The starting design was an antibody Fv set against a helical face of an ABM domain-containing protein from Bacillales. The structures and effects described here are plausible but unverified predictions from a structural model, and none was measured.

Target sequence: MSQFSLFGKFTVEEENRDLLADILLEAAESMKEQEACEVYIVSVSESEADAVYVYETWRDEEAHQASLSLEVTQKLISRAKPIITGMERIQSLKTLGGKGV

Starting design, numbered sequentially along each chain: VH: DVQLQESGPSLVKPSQTLSLTCSVTGDSIVLGEWSWIRKFPGNRLEYMGFVLLRGAAYYNPSLKSRISITRDTSKNQYYLDLNSVTTEDTATYYCANILEDYWGQGTLVTVSA VL: DIVLTQSPATLSVTPGNSVSLSCRASQSVDDDLHWYQQKSHESPRLLIKYATTLQSGIPSRFSGSGSGTDFTLSINSVETEDFGMYFCQQINSLPYTFGGGTKLEIK

The two are predicted to dock like this:
């Protein structure tokens, strides 16, 4: 079965980018306990001082949806909300395979 | 059970640096928001700031030129340094992780000559 | 900073009666509001999280309501162990802020 991937962008004030990145890297660490989460990658661009990107791959869309109800996910949302200025789901993707998945 | 315990001096002279340690047992400080909060005489609470996994920290703007929050994961401790204190910094200082509802017992620090 | 205004400053009540404590925010904090109890010489104790959710281990006589800017902590049938200070805290925006507190005392 093909997997479900998300590519998203969070915006912040520039002075808060490192703070948000650290929060999201804690999310990535927590995903080690989530067998349905195959990939959780946090990235920044040198050309965008006000943004942090997340790429996620889940076994299916239902697994991703279920993860939103987890206590750990709710706590991450609560920690990010006070500092983000925006969020955007750039794309939802059907992942066909590849190296690392 | 998770326990947080503040330690440090109870008396600090004006213009000195107030330095406190929070020792955490029962949970690791690698993840989460590890905070300092103080309660002034008259029951006013102030959120001072927190430190995170990669060493990123948030500081209340009212304090940011004077405050530093750091951590040492090998000791499972995190620290408050507050520079150039005045008598207005007299308060009970708590270490805390709000989202986990972890609080230390608090330590009264008096700033006086 | 978001200012939280608690009222009344002091509330005197006979045990067995019910009370309501008010917290008003200077701007919307959605439901990102917590209620704490603090007794003398103790650390704060979380009662209600996210405006309405009772924290595990807290008696059901405590309840929270409200959203946006106007929040209420209710205590049905106050017991003697309930006397002390009550604080609201917002976690919608940094810096997090606390209300000035309501002292609940025996009448």
């Amino acid at each position: 079965m093909s997997q479900f991937s998300l590519f998203g962008k969070f915006t912040v004030e520039e002075e808060n980018r490192d703070l948000l990145a650290d929060i999201l890297l804690e999310a990535a660490e927590s995903m080690k306990e989530q067998e349905a989460c195959e990939v959780y990658i946090v990235s920044v661009s040198e050309s965008e001082a006000d943004a942090v990107y997340v790429y996620e791959t889940w076994r299916d869309e239902e697994a991703h949806q279920a993860s939103l109800s987890l206590e750990v996910t709710q706590k991450l949302i609560s920690r990010a909300k006070p500092i983000i200025t925006g969020m955007e789901r750039i794309q939802s993707l059907k992942t066909l395979g590849g190296k690392g998945v | 059970d998770v326990q947080l315990q503040e330690s440090g001096p109870s008396l600090v002279k004006p213009s000195q640096t107030l330095s406190l340690t929070c020792s955490v047992t029962g949970d690791s400080i690698v993840l989460g928001e590890w905070s300092w909060i103080r309660k002034f005489p008259g029951n006013r609470l102030e959120y001072m700031g927190f430190v995170l996994l990669r060493g990123a920290a948030y500081y209340n703007p009212s304090l940011k030129s004077r405050i530093s929050i750091t951590r040492d994961t090998s000791k499972n401790q995190y620290y408050l340094d507050l520079n150039s204190v005045t008598t207005e910094d007299t308060a009970t200082y708590y270490c805390a992780n709000i989202l986990e509802d972890y609080w230390g017992q608090g330590t009264l620090v008096t700033v006086s000559a | 900073d978001i200012v939280l205004t608690q009222s009344p400053a002091t509330l005197s009540v006979t045990p067995g009666n019910s009370v309501s404590l008010s917290c008003r925010a200077s701007q919307s904090v959605d439901d990102d509001l917590h209620w704490y109890q603090q007794k003398s010489h103790e650390s704060p104790r979380l009662l209600i999280k996210y405006a309405t959710t009772l924290q595990s281990g807290i008696p059901s006589r405590f309840s929270g309501s409200g959203s946006g800017t106007d929040f209420t902590l209710s205590i049905n049938s106050v017991e003697t162990e309930d006397f002390g200070m009550y604080f609201c805290q917002q976690i919608n925006s940094l810096p997090y802020t606390f209300g000035g507190g309501t002292k609940l005392e025996i009448k």

Heavy CDR-H2 covered target L19, D22, I23 and L25, while CDR-H1 reached target E26 and E29. Next to this largely acidic stretch lay a basic one, where heavy E33 and E100 formed salt bridges with target R79 and K75, and light D30 and D32 paired with target K81. Heavy L99 rested against target R79, light Y50 hydrogen-bonded to target S78, and light L94 and Y96 met the nonpolar patch at target P82 and I83.

## Candidate 1: heavy L31S

Given heavy L31S, the variant was expected to bind better than the starting design. In CDR-H1, leucine had lain against target E26 and E29, whereas serine kept only E26. Heavy L53 also lost its hold on E26, so extra contact was not the explanation. A small polar residue probably suited these carboxylates better than a greasy one. This became the running best.

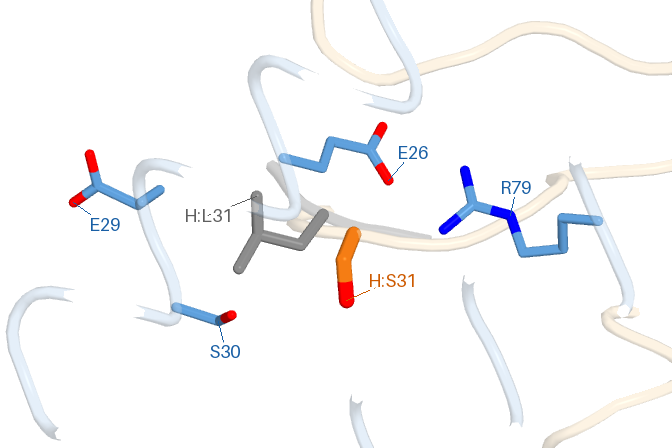
Heavy L31S near target E26 and E29, with the old side chain gray, the new one orange and target residues blue. Only one of the repeated predictions is pictured each time, with dashes for its possible hydrogen bonds; the text counts only contacts that most of the models share.

## Candidate 2: heavy G32N

The heavy G32N variant's predicted affinity was lower than that of the running best. This CDR-H1 glycine had hydrogen-bonded to target E26 through its backbone. Asparagine lost that bond and only grazed target E26 and R79, while heavy S31 slipped off E26. The added side chain may have disturbed the loop's close approach.

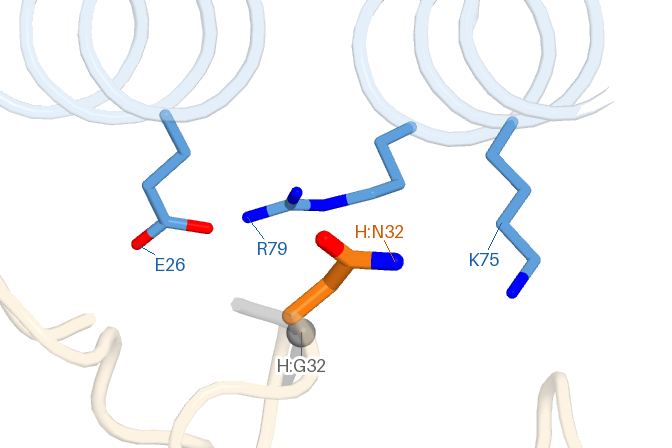
Heavy G32N with target E26, K75 and R79.

## Candidate 3: heavy G32L

Heavy G32L was modelled as a strongly affinity-reducing change. Leucine did press against target E26 and R79, but the backbone hydrogen bond and the heavy S31 contact with E26 disappeared again. Nonpolar bulk between charged residues looked like a poor trade for that bond.

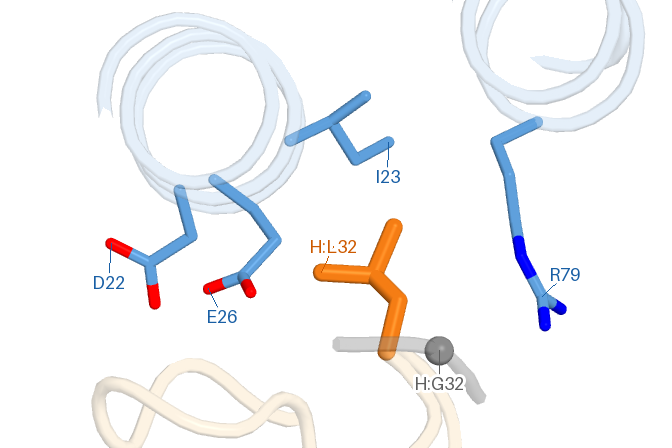
Heavy G32L among target D22, I23, E26 and R79.

## Candidate 4: light D30F

The computed outcome of light D30F was a less stable complex. The CDR-L1 aspartate had formed a salt bridge with target K81, and phenylalanine found no lasting partner. Light D32 alone apparently could not make up for the missing charge.

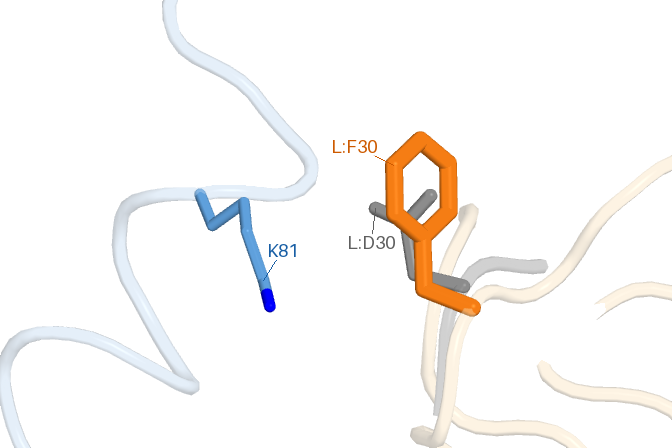
Light D30F beside target K81.

## Candidate 5: light L94Y

With light L94Y, the variant was expected to fall far short of the running best. In CDR-L3, leucine had sat against target P82. Tyrosine reached both P82 and I83, and heavy R54 gained a salt bridge to target D22. These contacts did not explain the loss, though a large ring with a hydroxyl may have fitted this nonpolar patch badly.

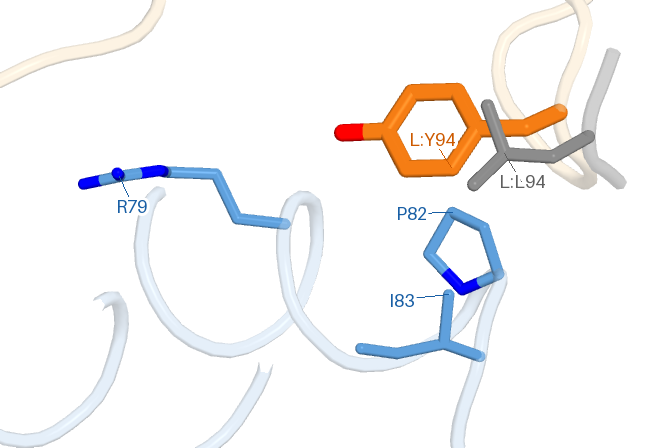
Light L94Y with target R79, P82 and I83.

## Candidate 6: light I91L

For light I91L, predicted affinity seemed about the same as for the running best. Both isomers only skimmed target P82 from CDR-L3, so moving the side chain's branch point had little to act on. Isoleucine stayed.

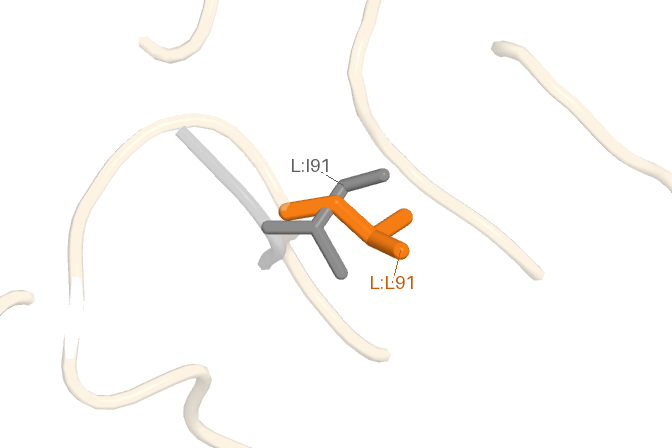
Light I91L, with no target residue close enough to be drawn.

## Candidate 7: heavy E100Q

In the modelled complex, heavy E100Q was an affinity-reducing edit. The CDR-H3 glutamate had lain against target K75 and formed a salt bridge with it, while glutamine made only glancing contact. Since the side chains are nearly the same size, the lost charge was the likely cause.

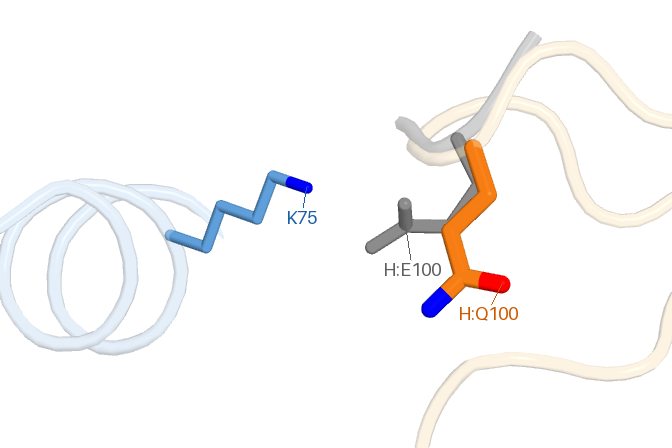
Heavy E100Q next to target K75.

## Candidate 8: heavy S31K

Heavy S31K was predicted to destabilize the complex. Lysine might seem a natural partner for target E26, but it formed no salt bridge and loosened the contact that serine had made. Together with the earlier leucine, this suggested that size mattered more here than complementary charge.

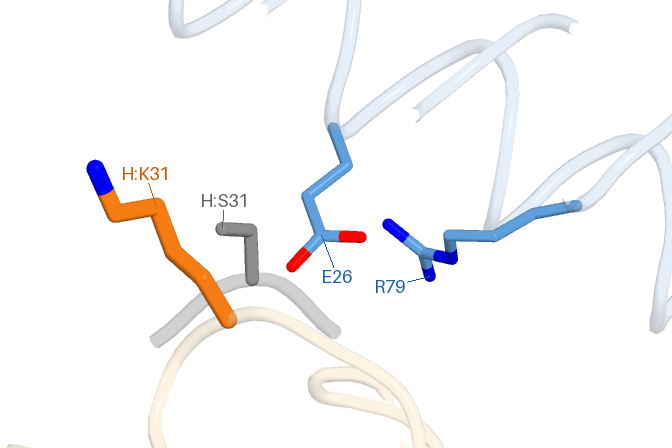
Heavy S31K with target E26 and R79.

## Candidate 9: light I91V

Given light I91V, binding was expected to roughly equal that of the running best. Valine, like isoleucine, hardly reached target P82. Elsewhere, heavy L52 gained contact with target I23 and heavy E100 sat less snugly against target K75, to no net effect. The edit was not kept.

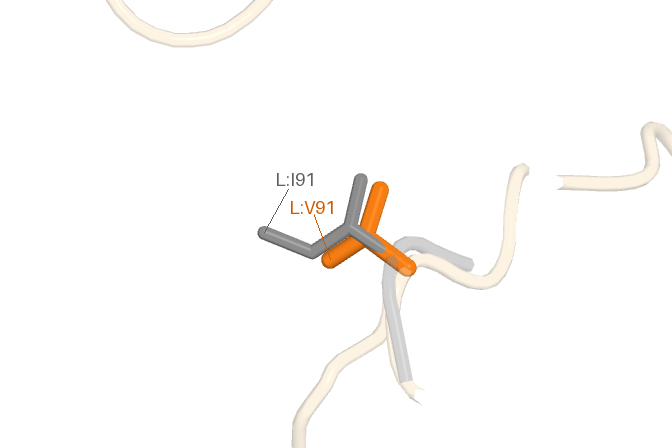
Light I91V, with no target residue near enough to appear.

## Candidate 10: heavy G55D

The heavy G55D variant's computed affinity was much lower than that of the running best. Both residues at this CDR-H2 position only brushed target D22, and neighbouring heavy R54 actually gained a salt bridge and a backbone hydrogen bond to it. The contacts therefore gave no clear reason. Repulsion from D22 or strain in a turn that needed glycine were both possible.

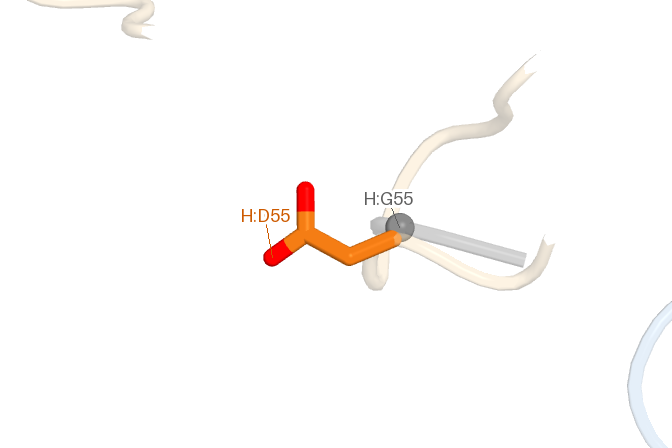
Heavy G55D, with no target residue within drawing range.

## Candidate 11: heavy L99G and light Y96M

Together, heavy L99G and light Y96M were modelled as an affinity-neutral change. Leucine in CDR-H3 had leaned on target R79, and tyrosine in CDR-L3 on target P82, but neither replacement held a contact. Those original contacts may have been worth little, or the edits may have offset each other in ways the contacts did not show. Neither was carried forward.

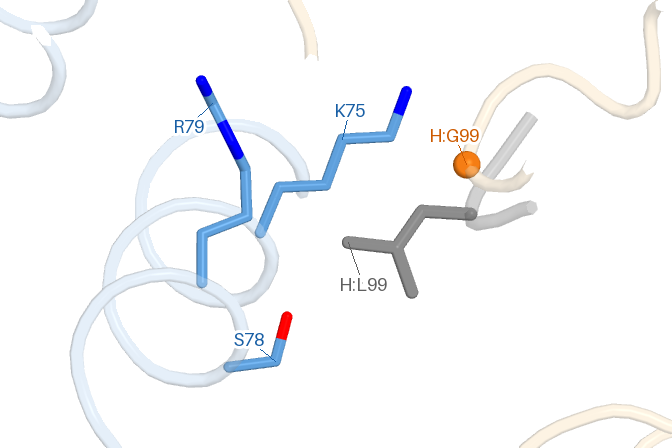
Heavy L99G near target K75, S78 and R79.

## Candidate 12: heavy L52I

The predicted outcome of heavy L52I was essentially unchanged stability. In CDR-H2, leucine had touched target L19 and D22, while isoleucine shifted to D22, I23 and E26. Heavy L53 gained a backbone hydrogen bond to target E26 and heavy R54 a salt bridge to D22, but heavy A56 lost its backbone bond to D22. The exchanges seemingly balanced out, and leucine stayed.

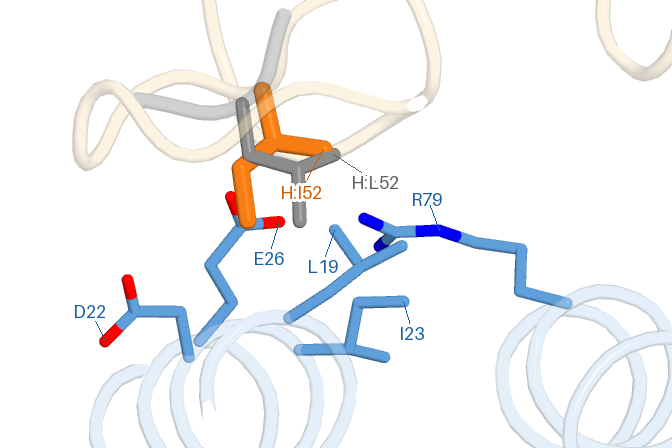
Heavy L52I among target L19, D22, I23, E26 and R79.

## Candidate 13: light L94N

With light L94N, the variant was expected to bind far more weakly than the running best. Asparagine still met target P82, but put a polar amide against a nonpolar ring. Since tyrosine had also fared very badly, the position appeared to favor a medium-sized, fully nonpolar side chain.

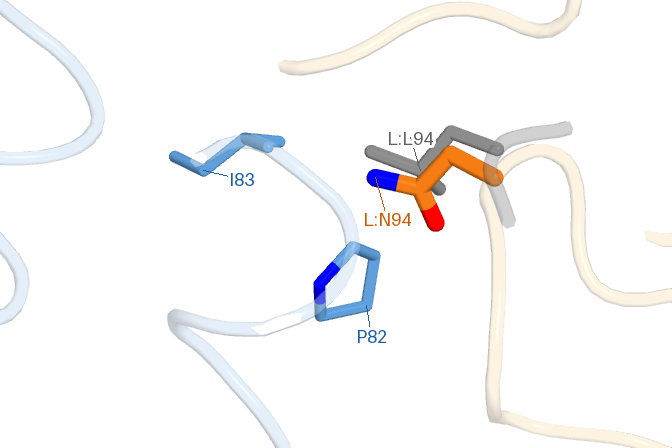
Light L94N against target P82 and I83.

## Candidate 14: heavy G32A

Predicted affinity for heavy G32A was lower than for the running best. Even a methyl group cost the backbone hydrogen bond to target E26. Heavy S31 also lost E26, and heavy E33 fitted less closely against target R79. Every replacement tried here broke the same bond, which pointed to a loop geometry that depended on glycine.

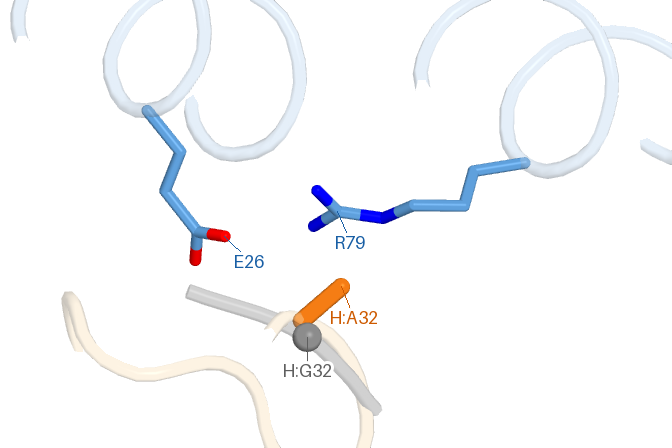
Heavy G32A with target E26 and R79.

## Candidate 15: heavy E33P

Heavy E33P was computed to reduce affinity. The CDR-H1 glutamate had both lain along target R79 and formed a salt bridge with it, whereas proline scarcely reached it. New contacts from heavy L52 and L53 to target E26 did not compensate. Leaving the arginine without this polar partner probably hurt, and proline may also have constrained the loop.

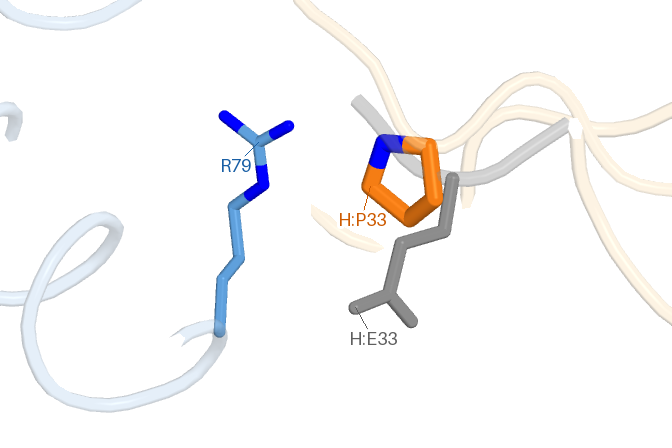
Heavy E33P beside target R79.

## Candidate 16: heavy L99F

Heavy L99F was predicted to stabilize the complex. Leucine had contacted only target R79, while phenylalanine spanned both S78 and R79. A flat aromatic ring can lie well along an arginine, and it likely covered this part of the helix more fully. That would also fit leucine having contributed little, as the paired glycine edit had hinted. This became the running best.

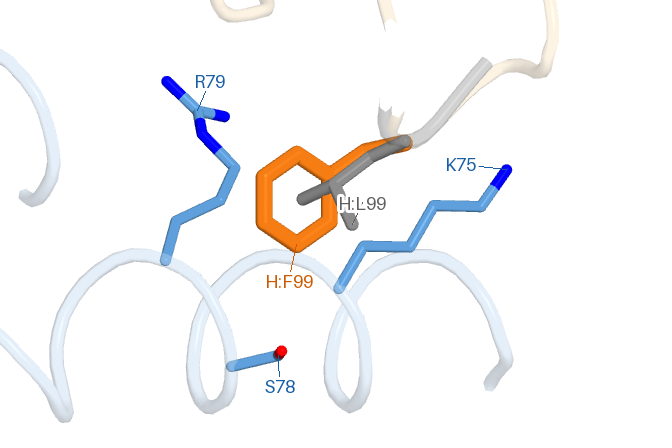
Heavy L99F with target K75, S78 and R79.

## Candidate 17: heavy E33Q/E100D

Given heavy E33Q/E100D, the variant was expected to surpass the running best. Glutamine stayed against target R79 with a hydrogen bond in place of the salt bridge, and the shorter aspartate kept the salt bridge to target K75. Heavy L52 gained target I23 and heavy L53 gained target D22 and L25, while light L94 lost target I83.

Unlike the earlier edits at these positions, the pair preserved a polar partner for R79 and a negative charge for K75, possibly letting CDR-H2 settle closer. Neither edit was tested alone, so the credit could not be divided. Both were carried forward.

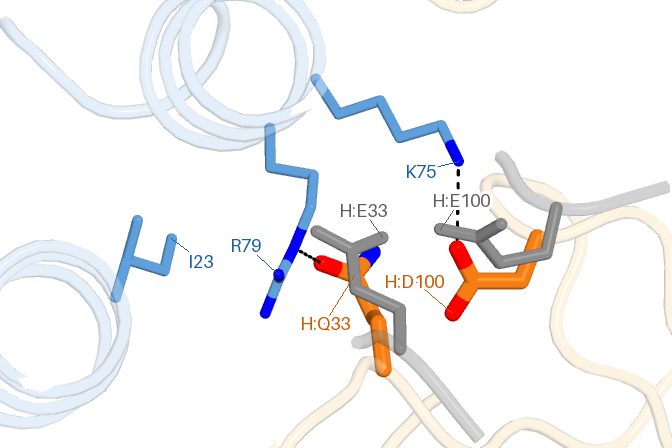
Heavy E33Q/E100D with target I23, K75 and R79.

## Candidate 18: heavy S31G

The heavy S31G variant's modelled affinity was about level with that of the running best. Glycine largely gave up serine's contact with target E26 at no apparent cost, suggesting that serine's advantage had come mainly from being small. Serine was retained.

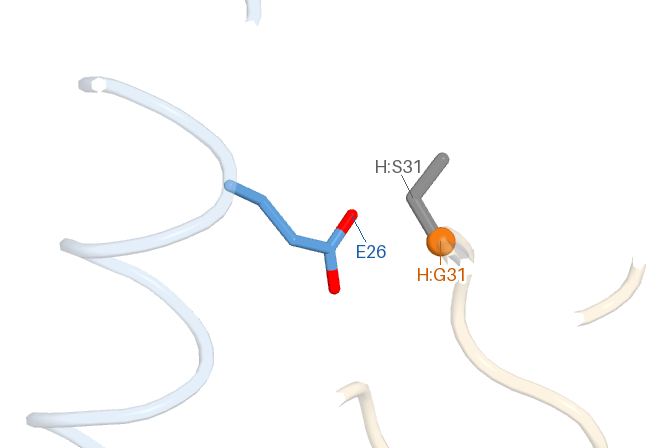
Heavy S31G near target E26.

## The final design and what the target favors

The best design overall was candidate 17, carrying heavy L31S/E33Q/L99F/E100D and an unchanged light chain. It was predicted to bind far better than the start, with a confidently modelled interface.

Final design: VH: DVQLQESGPSLVKPSQTLSLTCSVTGDSIVSGQWSWIRKFPGNRLEYMGFVLLRGAAYYNPSLKSRISITRDTSKNQYYLDLNSVTTEDTATYYCANIFDDYWGQGTLVTVSA VL: DIVLTQSPATLSVTPGNSVSLSCRASQSVDDDLHWYQQKSHESPRLLIKYATTLQSGIPSRFSGSGSGTDFTLSINSVETEDFGMYFCQQINSLPYTFGGGTKLEIK

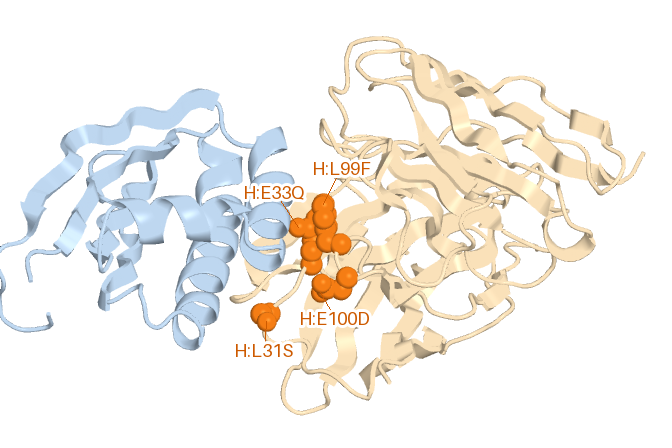
The whole final complex, with the target pale blue, the binder pale orange and the side chains that differ from the start as orange spheres.

Around target E26, the predictions favored a small residue at heavy 31 and glycine at heavy 32, whose backbone made the hydrogen bond. CDR-H2 covered target L19, D22 and I23, accepting leucine or isoleucine at heavy 52, with heavy R54 paired to D22 and glycine preferred over aspartate at heavy 55.

On the basic stretch, they favored carboxylates at heavy 100 for target K75 and at light 30 for target K81. Target R79 was best served by a hydrogen-bonding side chain at heavy 33, not necessarily charged, and by phenylalanine at heavy 99, which also covered S78. Target P82 favored leucine at light 94, while light 91 was indifferent among the aliphatic residues tried.

The changes to avoid, by these predictions, were bulk at heavy 31, any side chain at heavy 32, proline at heavy 33, aspartate at heavy 55, removal of the charges facing the target's lysines, and a polar or oversized residue at light 94.